Student: What surface does this antibody cover on its target, a putative secreted protein from Chryseobacterium?

Tutor: A patch of strands and loops where aromatic and aliphatic side chains lie among charged ones. The structures and the effects on binding all come from computation, with nothing measured.

Student: The target sequence is: MKNSCAETFSKTITIGSLGTADMKVQPELTFYPNPVKDFCHIKSKEKIKDIMVYDMAQRKLSDWKSLHTYDIQLDFSTYSKGVYMISILYENDRRESIKIMVK

The starting antibody Fv is: VH: EVQLVESGGGLVQPGGSLRLSCATSGFTSNYDWSSWVRQAPGKGLVWIGEVNADGDIINYTPSLKDQFTISRDNAKNTLYLQMNSLRAEDTAVYYCTRNDHDGYILRTGLFTYWGQGTLVTVSS VL: DIQMTQSPSSLSASVGDRVTITCRASQDIRKALNWYQQKPGKAPKLLIYYADKLQSGVPSRFSGSGSGTDFTFTISSLQPEDIATYYCQQRRKPPWTFGQGTKLEIK

Modelled complex:
Amino acid sequence: MKNSCAETFSKTITIGSLGTADMKVQPELTFYPNPVKDFCHIKSKEKIKDIMVYDMAQRKLSDWKSLHTYDIQLDFSTYSKGVYMISILYENDRRESIKIMVK
Amino acid sequence: EVQLVESGGGLVQPGGSLRLSCATSGFTSNYDWSSWVRQAPGKGLVWIGEVNADGDIINYTPSLKDQFTISRDNAKNTLYLQMNSLRAEDTAVYYCTRNDHDGYILRTGLFTYWGQGTLVTVSS
Amino acid sequence: DIQMTQSPSSLSASVGDRVTITCRASQDIRKALNWYQQKPGKAPKLLIYYADKLQSGVPSRFSGSGSGTDFTFTISSLQPEDIATYYCQQRRKPPWTFGQGTKLEIK
């Protein structure tokens, strides 16, 4: 699993109870590339149930439900340039949000 | 067993309206994107539009968007196509179809499950 | 809109023949191309997606290839049950558009 440039740490930092110096950091969620032109690869150690994509005005632009997978690609190739929010719901009902820049 | 069953087709006069239904059953865990596709007699397939799982995102072929309205009622497991201002060129078999995520790429336009179709004839 | 052009419009072949149908996109669609079979009186059935990937349950005599703008669908050994119209469809960007179809008949 690979990052484009250096975007892995943006989500890794939300992991763990606290004590960042005491633990080896393992990425739970990896996404690349960012910025994205076509496909954003999303890989997680937790099983993904739902994914939603929002613009910065919080309008829902797409959603994908009941995925049951660890590894997906989102197609941004027809999206306008800008920043988007990706909301991920895991099968254990945990949620995460990440920002992606479309260029 | 996955099933999609269209209904509501029939004869309608030019300028008229008609609502088609697509009853869905047998899907194990998905509320996925769904589409309507039509085929005029002896002609090819034309995508009309799509709707997401929640029913709040709807995309259309641009030339058709003012004539057709797609909706869904998840409590009834039913998709709808409202057709207005019908013309003879709208005569076709209308299919509902359901997208499948082909494992890893989240994009619509993969038509895995199809109903049998319902015929709409627009004629005086 | 991305236009899809199939060739030929129709063809006849004998059982056992190798059959080839081509599909051309009006712009680069990478490998975002699907192939469907529609038997008379039936709904279309997905055979191949992403240019060359065989849908589950589809016989291995069906195959696809190509990328960019030029794509090929092949039946390696034609069977009687393969009489149908075959459609390509681009999945690069909406609106999702189909080729005009290729009607395949058995001699």

Tutor: Numbering runs sequentially along each chain, not by an antibody scheme. Residues marked heavy or light are the antibody's; all others are the target's. Each candidate is compared with the parent, the best design so far.

Student: The first candidate changes heavy Asn30 to Gly, Trp33 to Asp, Leu106 to Val and Arg107 to Ser. What do the originals touch?

Tutor: Heavy Asn30 has no steady partner, heavy Trp33 lies against Ser62 and Trp64, heavy Leu106 nestles among Ile51, Trp64, Leu67, Ile72 and Leu74, and heavy Arg107 rests on Asp75. The modelled interface deteriorates. Heavy Asp33 makes no lasting contact and heavy Val106 misses Ile51 and Leu67, so lost packing probably outweighs the new backbone hydrogen bonds.

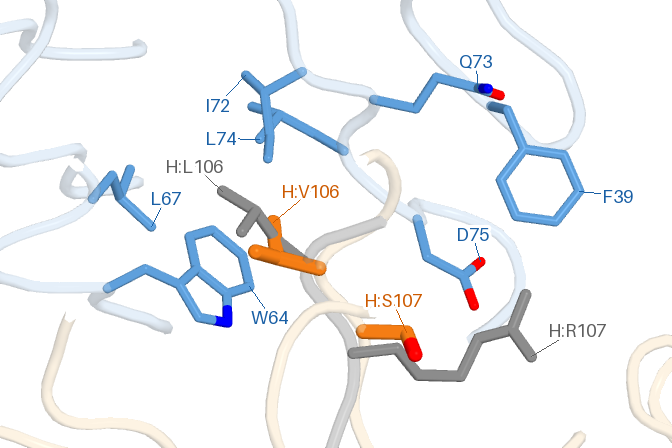
Heavy Leu106 to Val and Arg107 to Ser near Trp64, Leu74 and Asp75, with old side chains gray, new ones orange and target residues blue. The close-ups each come from a single predicted structure, whose polar contacts are dashed; the description keeps to bonds found in a majority of the models.

Student: What about heavy Asn99 to Gly, in CDR-H3?

Tutor: The asparagine has no steady target contact. The modelled interface holds level, and glycine makes none either. The parent stays.

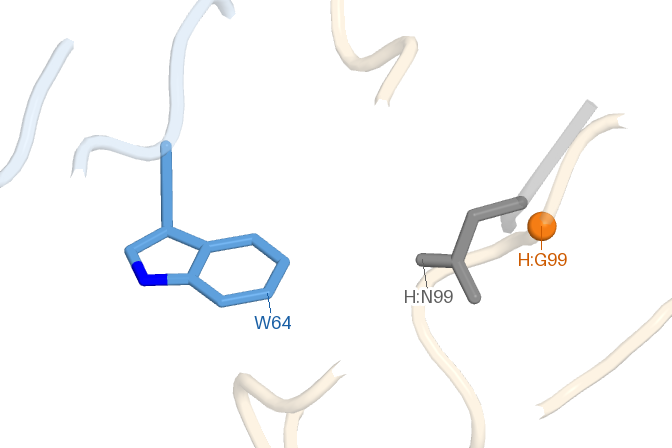
Heavy Asn99 to Gly, with Trp64.

Student: And heavy Trp33 to Leu alone?

Tutor: Besides its packing, this CDR-H1 tryptophan hydrogen-bonds to the backbone of Asp63. The change is expected to hurt. Leucine keeps none of those contacts, probably because it lacks both the broad ring and its NH donor.

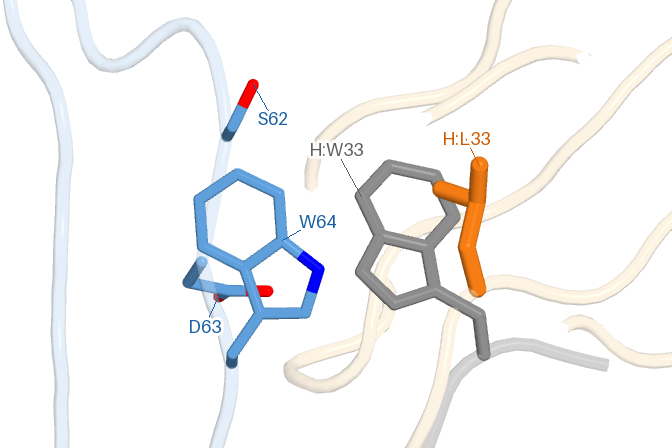
Heavy Trp33 to Leu beside Ser62, Asp63 and Trp64.

Student: Heavy Tyr104 to Gly?

Tutor: This CDR-H3 tyrosine pairs with Gln73, backbone to backbone. The candidate outperforms in silico and becomes the parent. Glycine keeps the same bond, so the contacts don't explain the gain; perhaps the loop settles more easily without the ring.

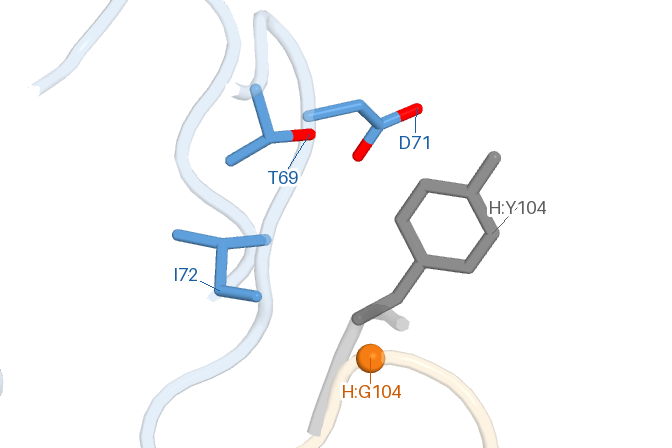
Heavy Tyr104 to Gly near Thr69, Asp71 and Ile72.

Student: How about heavy Asp54 to Glu with Thr108 to Met?

Tutor: Heavy Asp54, in CDR-H2, forms a salt bridge with Lys65 close to the like-charged Asp63, while heavy Thr108 grazes Trp64. The pair is expected to make little difference, and the parent stands. Glutamate keeps the bridge and methionine only brushes the surface, so the chemistry is much the same.

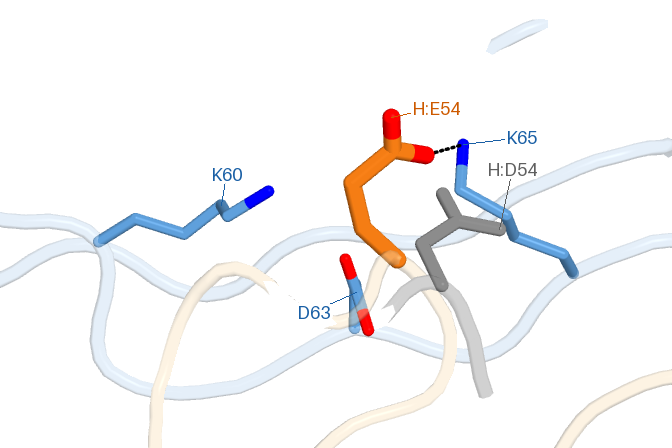
Heavy Asp54 to Glu among Lys60, Asp63 and Lys65.

Student: Suppose heavy Arg107 goes to Lys, along with light Arg30 to Leu, Tyr50 to Gly and Arg91 to His.

Tutor: Heavy Arg107 rests on Asp75. Light Arg30 and Arg91 form salt bridges with Asp38 and Asp75 respectively, and light Tyr50 bonds to Asp38 and covers Phe39. The modelled interface deteriorates sharply. Lysine still meets Asp75, but both bridges and the tyrosine's contacts vanish, suggesting that the light chain's hold matters.

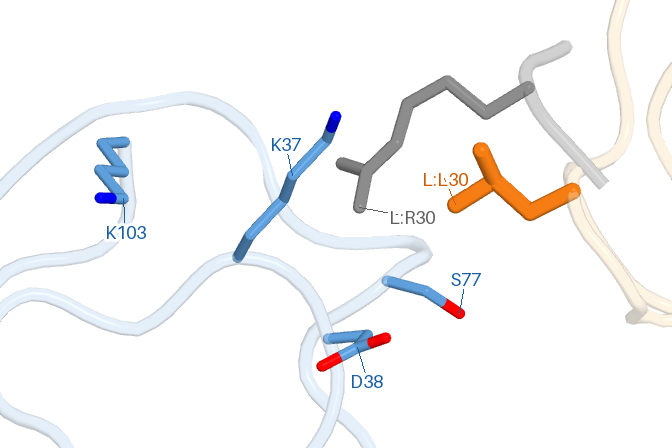
Light Arg30 to Leu near Lys37, Asp38 and Ser77.

Student: What of heavy Asp54 to Leu with Ile57 to Val?

Tutor: The aspartate pairs with Lys65, and the isoleucine leans on Lys60 and Ser62. This candidate underperforms badly in silico. Leucine touches Lys65 but cannot answer its charge, and the shorter valine reaches only Lys60. Either loss could be responsible.

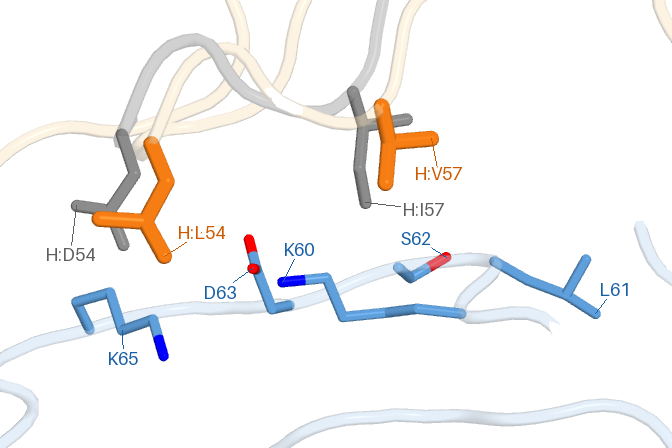
Heavy Asp54 to Leu and Ile57 to Val along the stretch from Lys60 to Lys65.

Student: Heavy Asp32 to Thr?

Tutor: The aspartate only skims Trp64. In silico the candidate ties with the parent, which stays. Threonine skims it too, so the charge here seems dispensable.

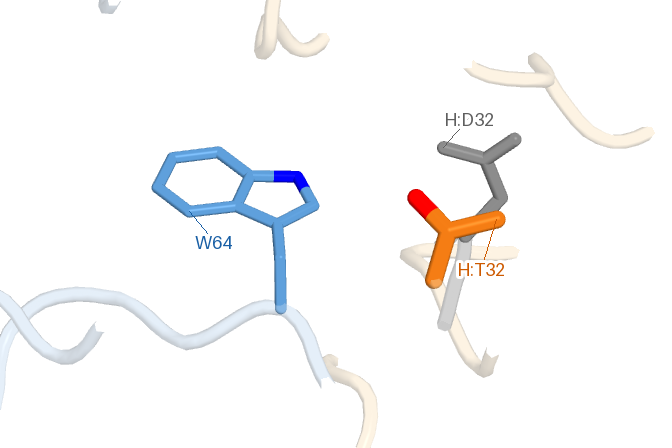
Heavy Asp32 to Thr beside Trp64.

Student: And heavy Ile57 to Trp with Leu106 to Met?

Tutor: Heavy Ile57 contacts Lys60 and Ser62, while heavy Leu106 sits in the hydrophobic cluster around Trp64, its backbone bonded to Gln73 and Asp75. The changes are expected to hurt greatly. No reliable placement of the antibody emerges, so there are no contacts to explain why.

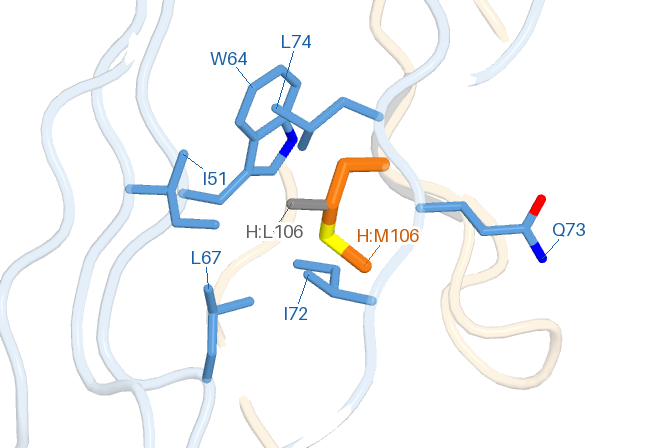
Heavy Leu106 to Met, with Ile51, Trp64, Leu67, Ile72 and Leu74.

Student: Next come heavy Asn30 to Ser, Ile58 to Thr, Thr108 to Ala and Leu110 to Val.

Tutor: Of these, only heavy Thr108 reaches the target, grazing Trp64. The candidate underperforms in silico. None of the new residues makes a steady contact, and nearby heavy Ile57 slips off Ser62. The smaller side chains may support the loops less well, but the contacts give no clear cause.

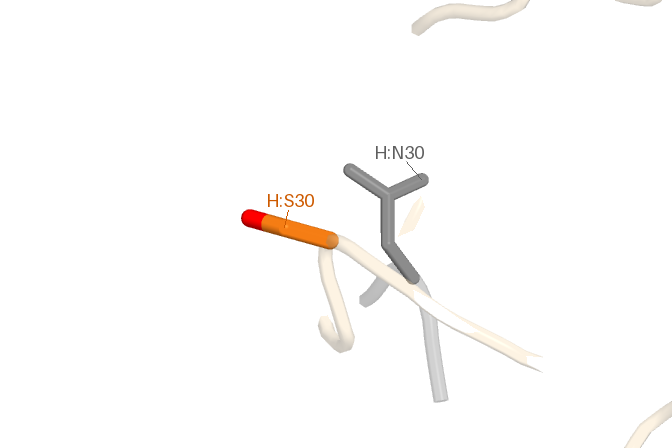
Heavy Asn30 to Ser, with no target residue close enough to draw.

Student: What if heavy Asp32 goes to Arg?

Tutor: It starts with that faint touch on Trp64. The modelled interface neither improves nor deteriorates, so the parent remains. Arginine does bond to the backbone of Lys65, but the position appears indifferent even to a reversed charge.

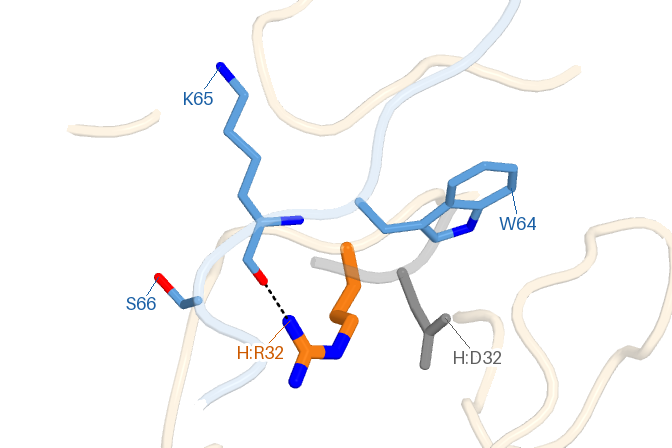
Heavy Asp32 to Arg near Trp64, Lys65 and Ser66.

Student: Heavy Tyr31 to Asp with Arg107 to Met?

Tutor: The tyrosine lies against Lys65 and the arginine against Asp75. Together the changes are expected to help, and both enter the parent. Heavy Asp31 adds a backbone bond to Lys65, while heavy Met107 stays on Asp75 and bonds through its backbone to Trp64. An acid plausibly suits the nearby lysine, though neither change can take the credit alone.

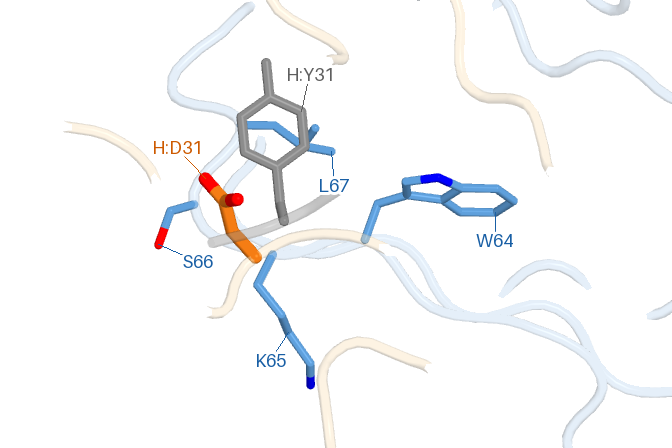
Heavy Tyr31 to Asp beside Trp64, Lys65, Ser66 and Leu67.

Student: Now take heavy Asn52 to Trp, Asp54 to Tyr and Leu106 to Tyr, plus light Arg30 to Gln.

Tutor: Heavy Asn52 bonds to Asp63, heavy Asp54 bridges Lys60 and Lys65, heavy Leu106 fills the hydrophobic cluster, and light Arg30 pairs with Asp38. The modelled interface deteriorates severely. The antibody shifts to a different pose, with the new rings against Met85. They may be too bulky for the original site.

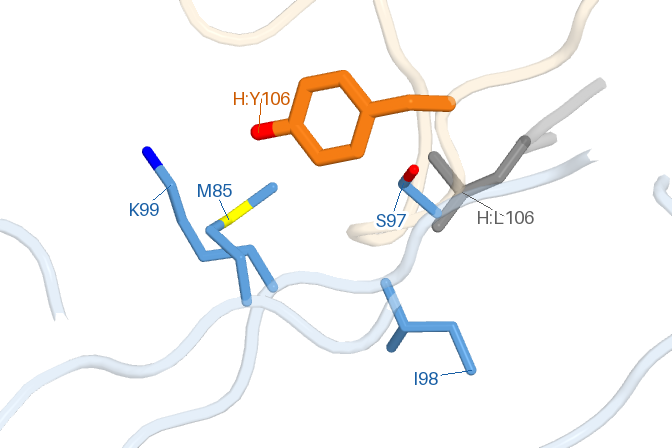
Heavy Leu106 to Tyr near Met85, Ser97 and Lys99, with the old binder laid onto the new pose.

Student: What about heavy Asp56 to Arg and Thr108 to Gln, with light Tyr50 to Met and Arg92 to Asn?

Tutor: Heavy Asp56 pairs with Lys60, and heavy Thr108 brushes the surface near Trp64. Light Tyr50 contacts Asp38 and Phe39, and light Arg92 bonds to the backbone of Ser77. In silico this underperforms by a wide margin. Heavy Arg56 finds no partner, perhaps repelled by Lys60, and heavy Asp54 loses its bridge to Lys65. Light Met50 keeps Phe39 but has no hydroxyl for Asp38.

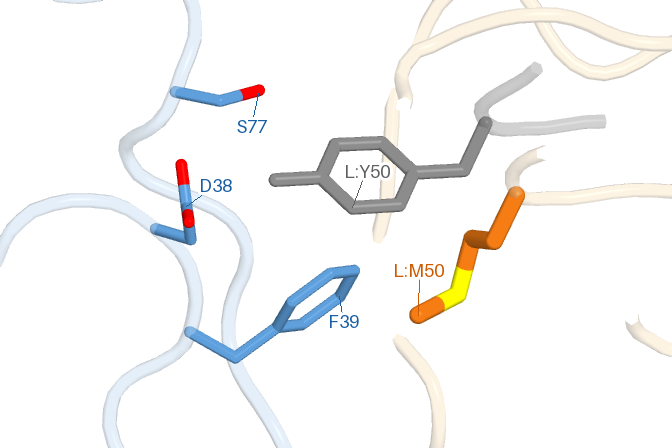
Light Tyr50 to Met beside Asp38, Phe39 and Ser77.

Student: And heavy Asn30 to Ser, Asp32 to Gly and Gly103 to Asn, with light Arg92 to Phe?

Tutor: Heavy Asn30 grazes Lys65, heavy Asp32 now bonds to Trp64, heavy Gly103 has no steady partner, and light Arg92 bonds to Ser77. The modelled interface improves, making this the parent. Heavy Ser30 gains a backbone bond to Ser66 and touches Leu67, and light Phe92 rests on Thr78, although light Arg30 gives up Asp38. The added packing may help, but the same serine made no contact earlier, so context seems to matter.

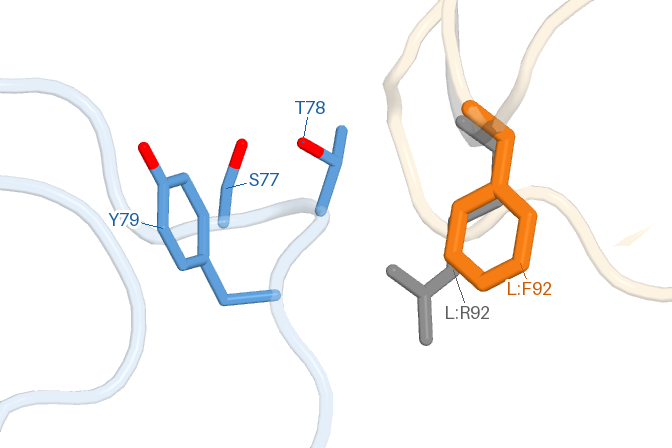
Light Arg92 to Phe beside Ser77, Thr78 and Tyr79.

Student: What about heavy Asp31 to Leu, Asp54 to Lys, Ile57 to Tyr and Gly104 to Gln?

Tutor: Heavy Asp31 and Gly104 make backbone bonds to Lys65 and Gln73 respectively, heavy Asp54 bridges Lys60 and Lys65, and heavy Ile57 lies on Lys60 and Leu61. The set is expected to hurt badly. The pose is too uncertain to read, though a lysine facing the target's lysines is a plausible liability.

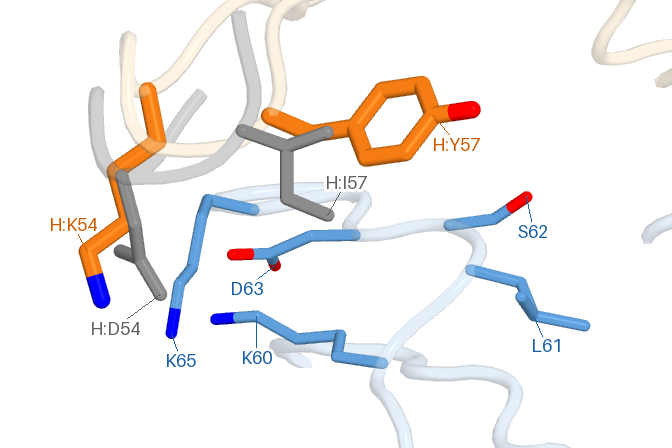
Heavy Asp54 to Lys and Ile57 to Tyr near Lys60, Leu61, Asp63 and Lys65.

Student: Which design comes out best overall?

Tutor: The current parent, carrying heavy Ser30, Asp31, Gly32, Asn103, Gly104 and Met107, and light Phe92. It far outperforms the start in silico, with a confidently predicted interface.

Its sequence is: VH: EVQLVESGGGLVQPGGSLRLSCATSGFTSSDGWSSWVRQAPGKGLVWIGEVNADGDIINYTPSLKDQFTISRDNAKNTLYLQMNSLRAEDTAVYYCTRNDHDNGILMTGLFTYWGQGTLVTVSS VL: DIQMTQSPSSLSASVGDRVTITCRASQDIRKALNWYQQKPGKAPKLLIYYADKLQSGVPSRFSGSGSGTDFTFTISSLQPEDIATYYCQQRFKPPWTFGQGTKLEIK

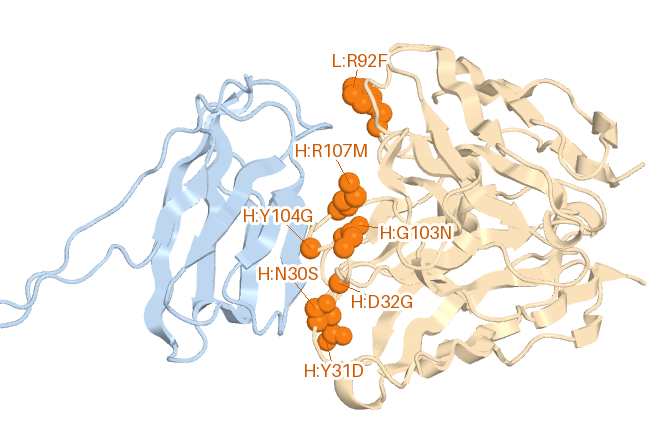
The whole final complex, with the target pale blue, the binder pale orange and side chains that differ from the start as orange spheres.

Student: So what does this target want from a binder?

Tutor: The predictions favor leucine at heavy 106 in the hydrophobic cluster, within a CDR-H3 whose backbone pairs with Gln73 and Asp75, and glycine over tyrosine at heavy 104. They favor tryptophan at heavy 33 against Ser62 and Trp64, acids at heavy 54 and 56 facing Lys60 and Lys65, and isoleucine at heavy 57. Light Tyr50 serves Asp38 and Phe39, and light Arg91 answers Asp75. Heavy 32 and 99 look tolerant.

They argue against shrinking heavy Trp33. On the evidence of combined changes only, they also disfavor replacing heavy Leu106, putting large rings or positive charges into CDR-H2, and stripping the light chain's polar contacts.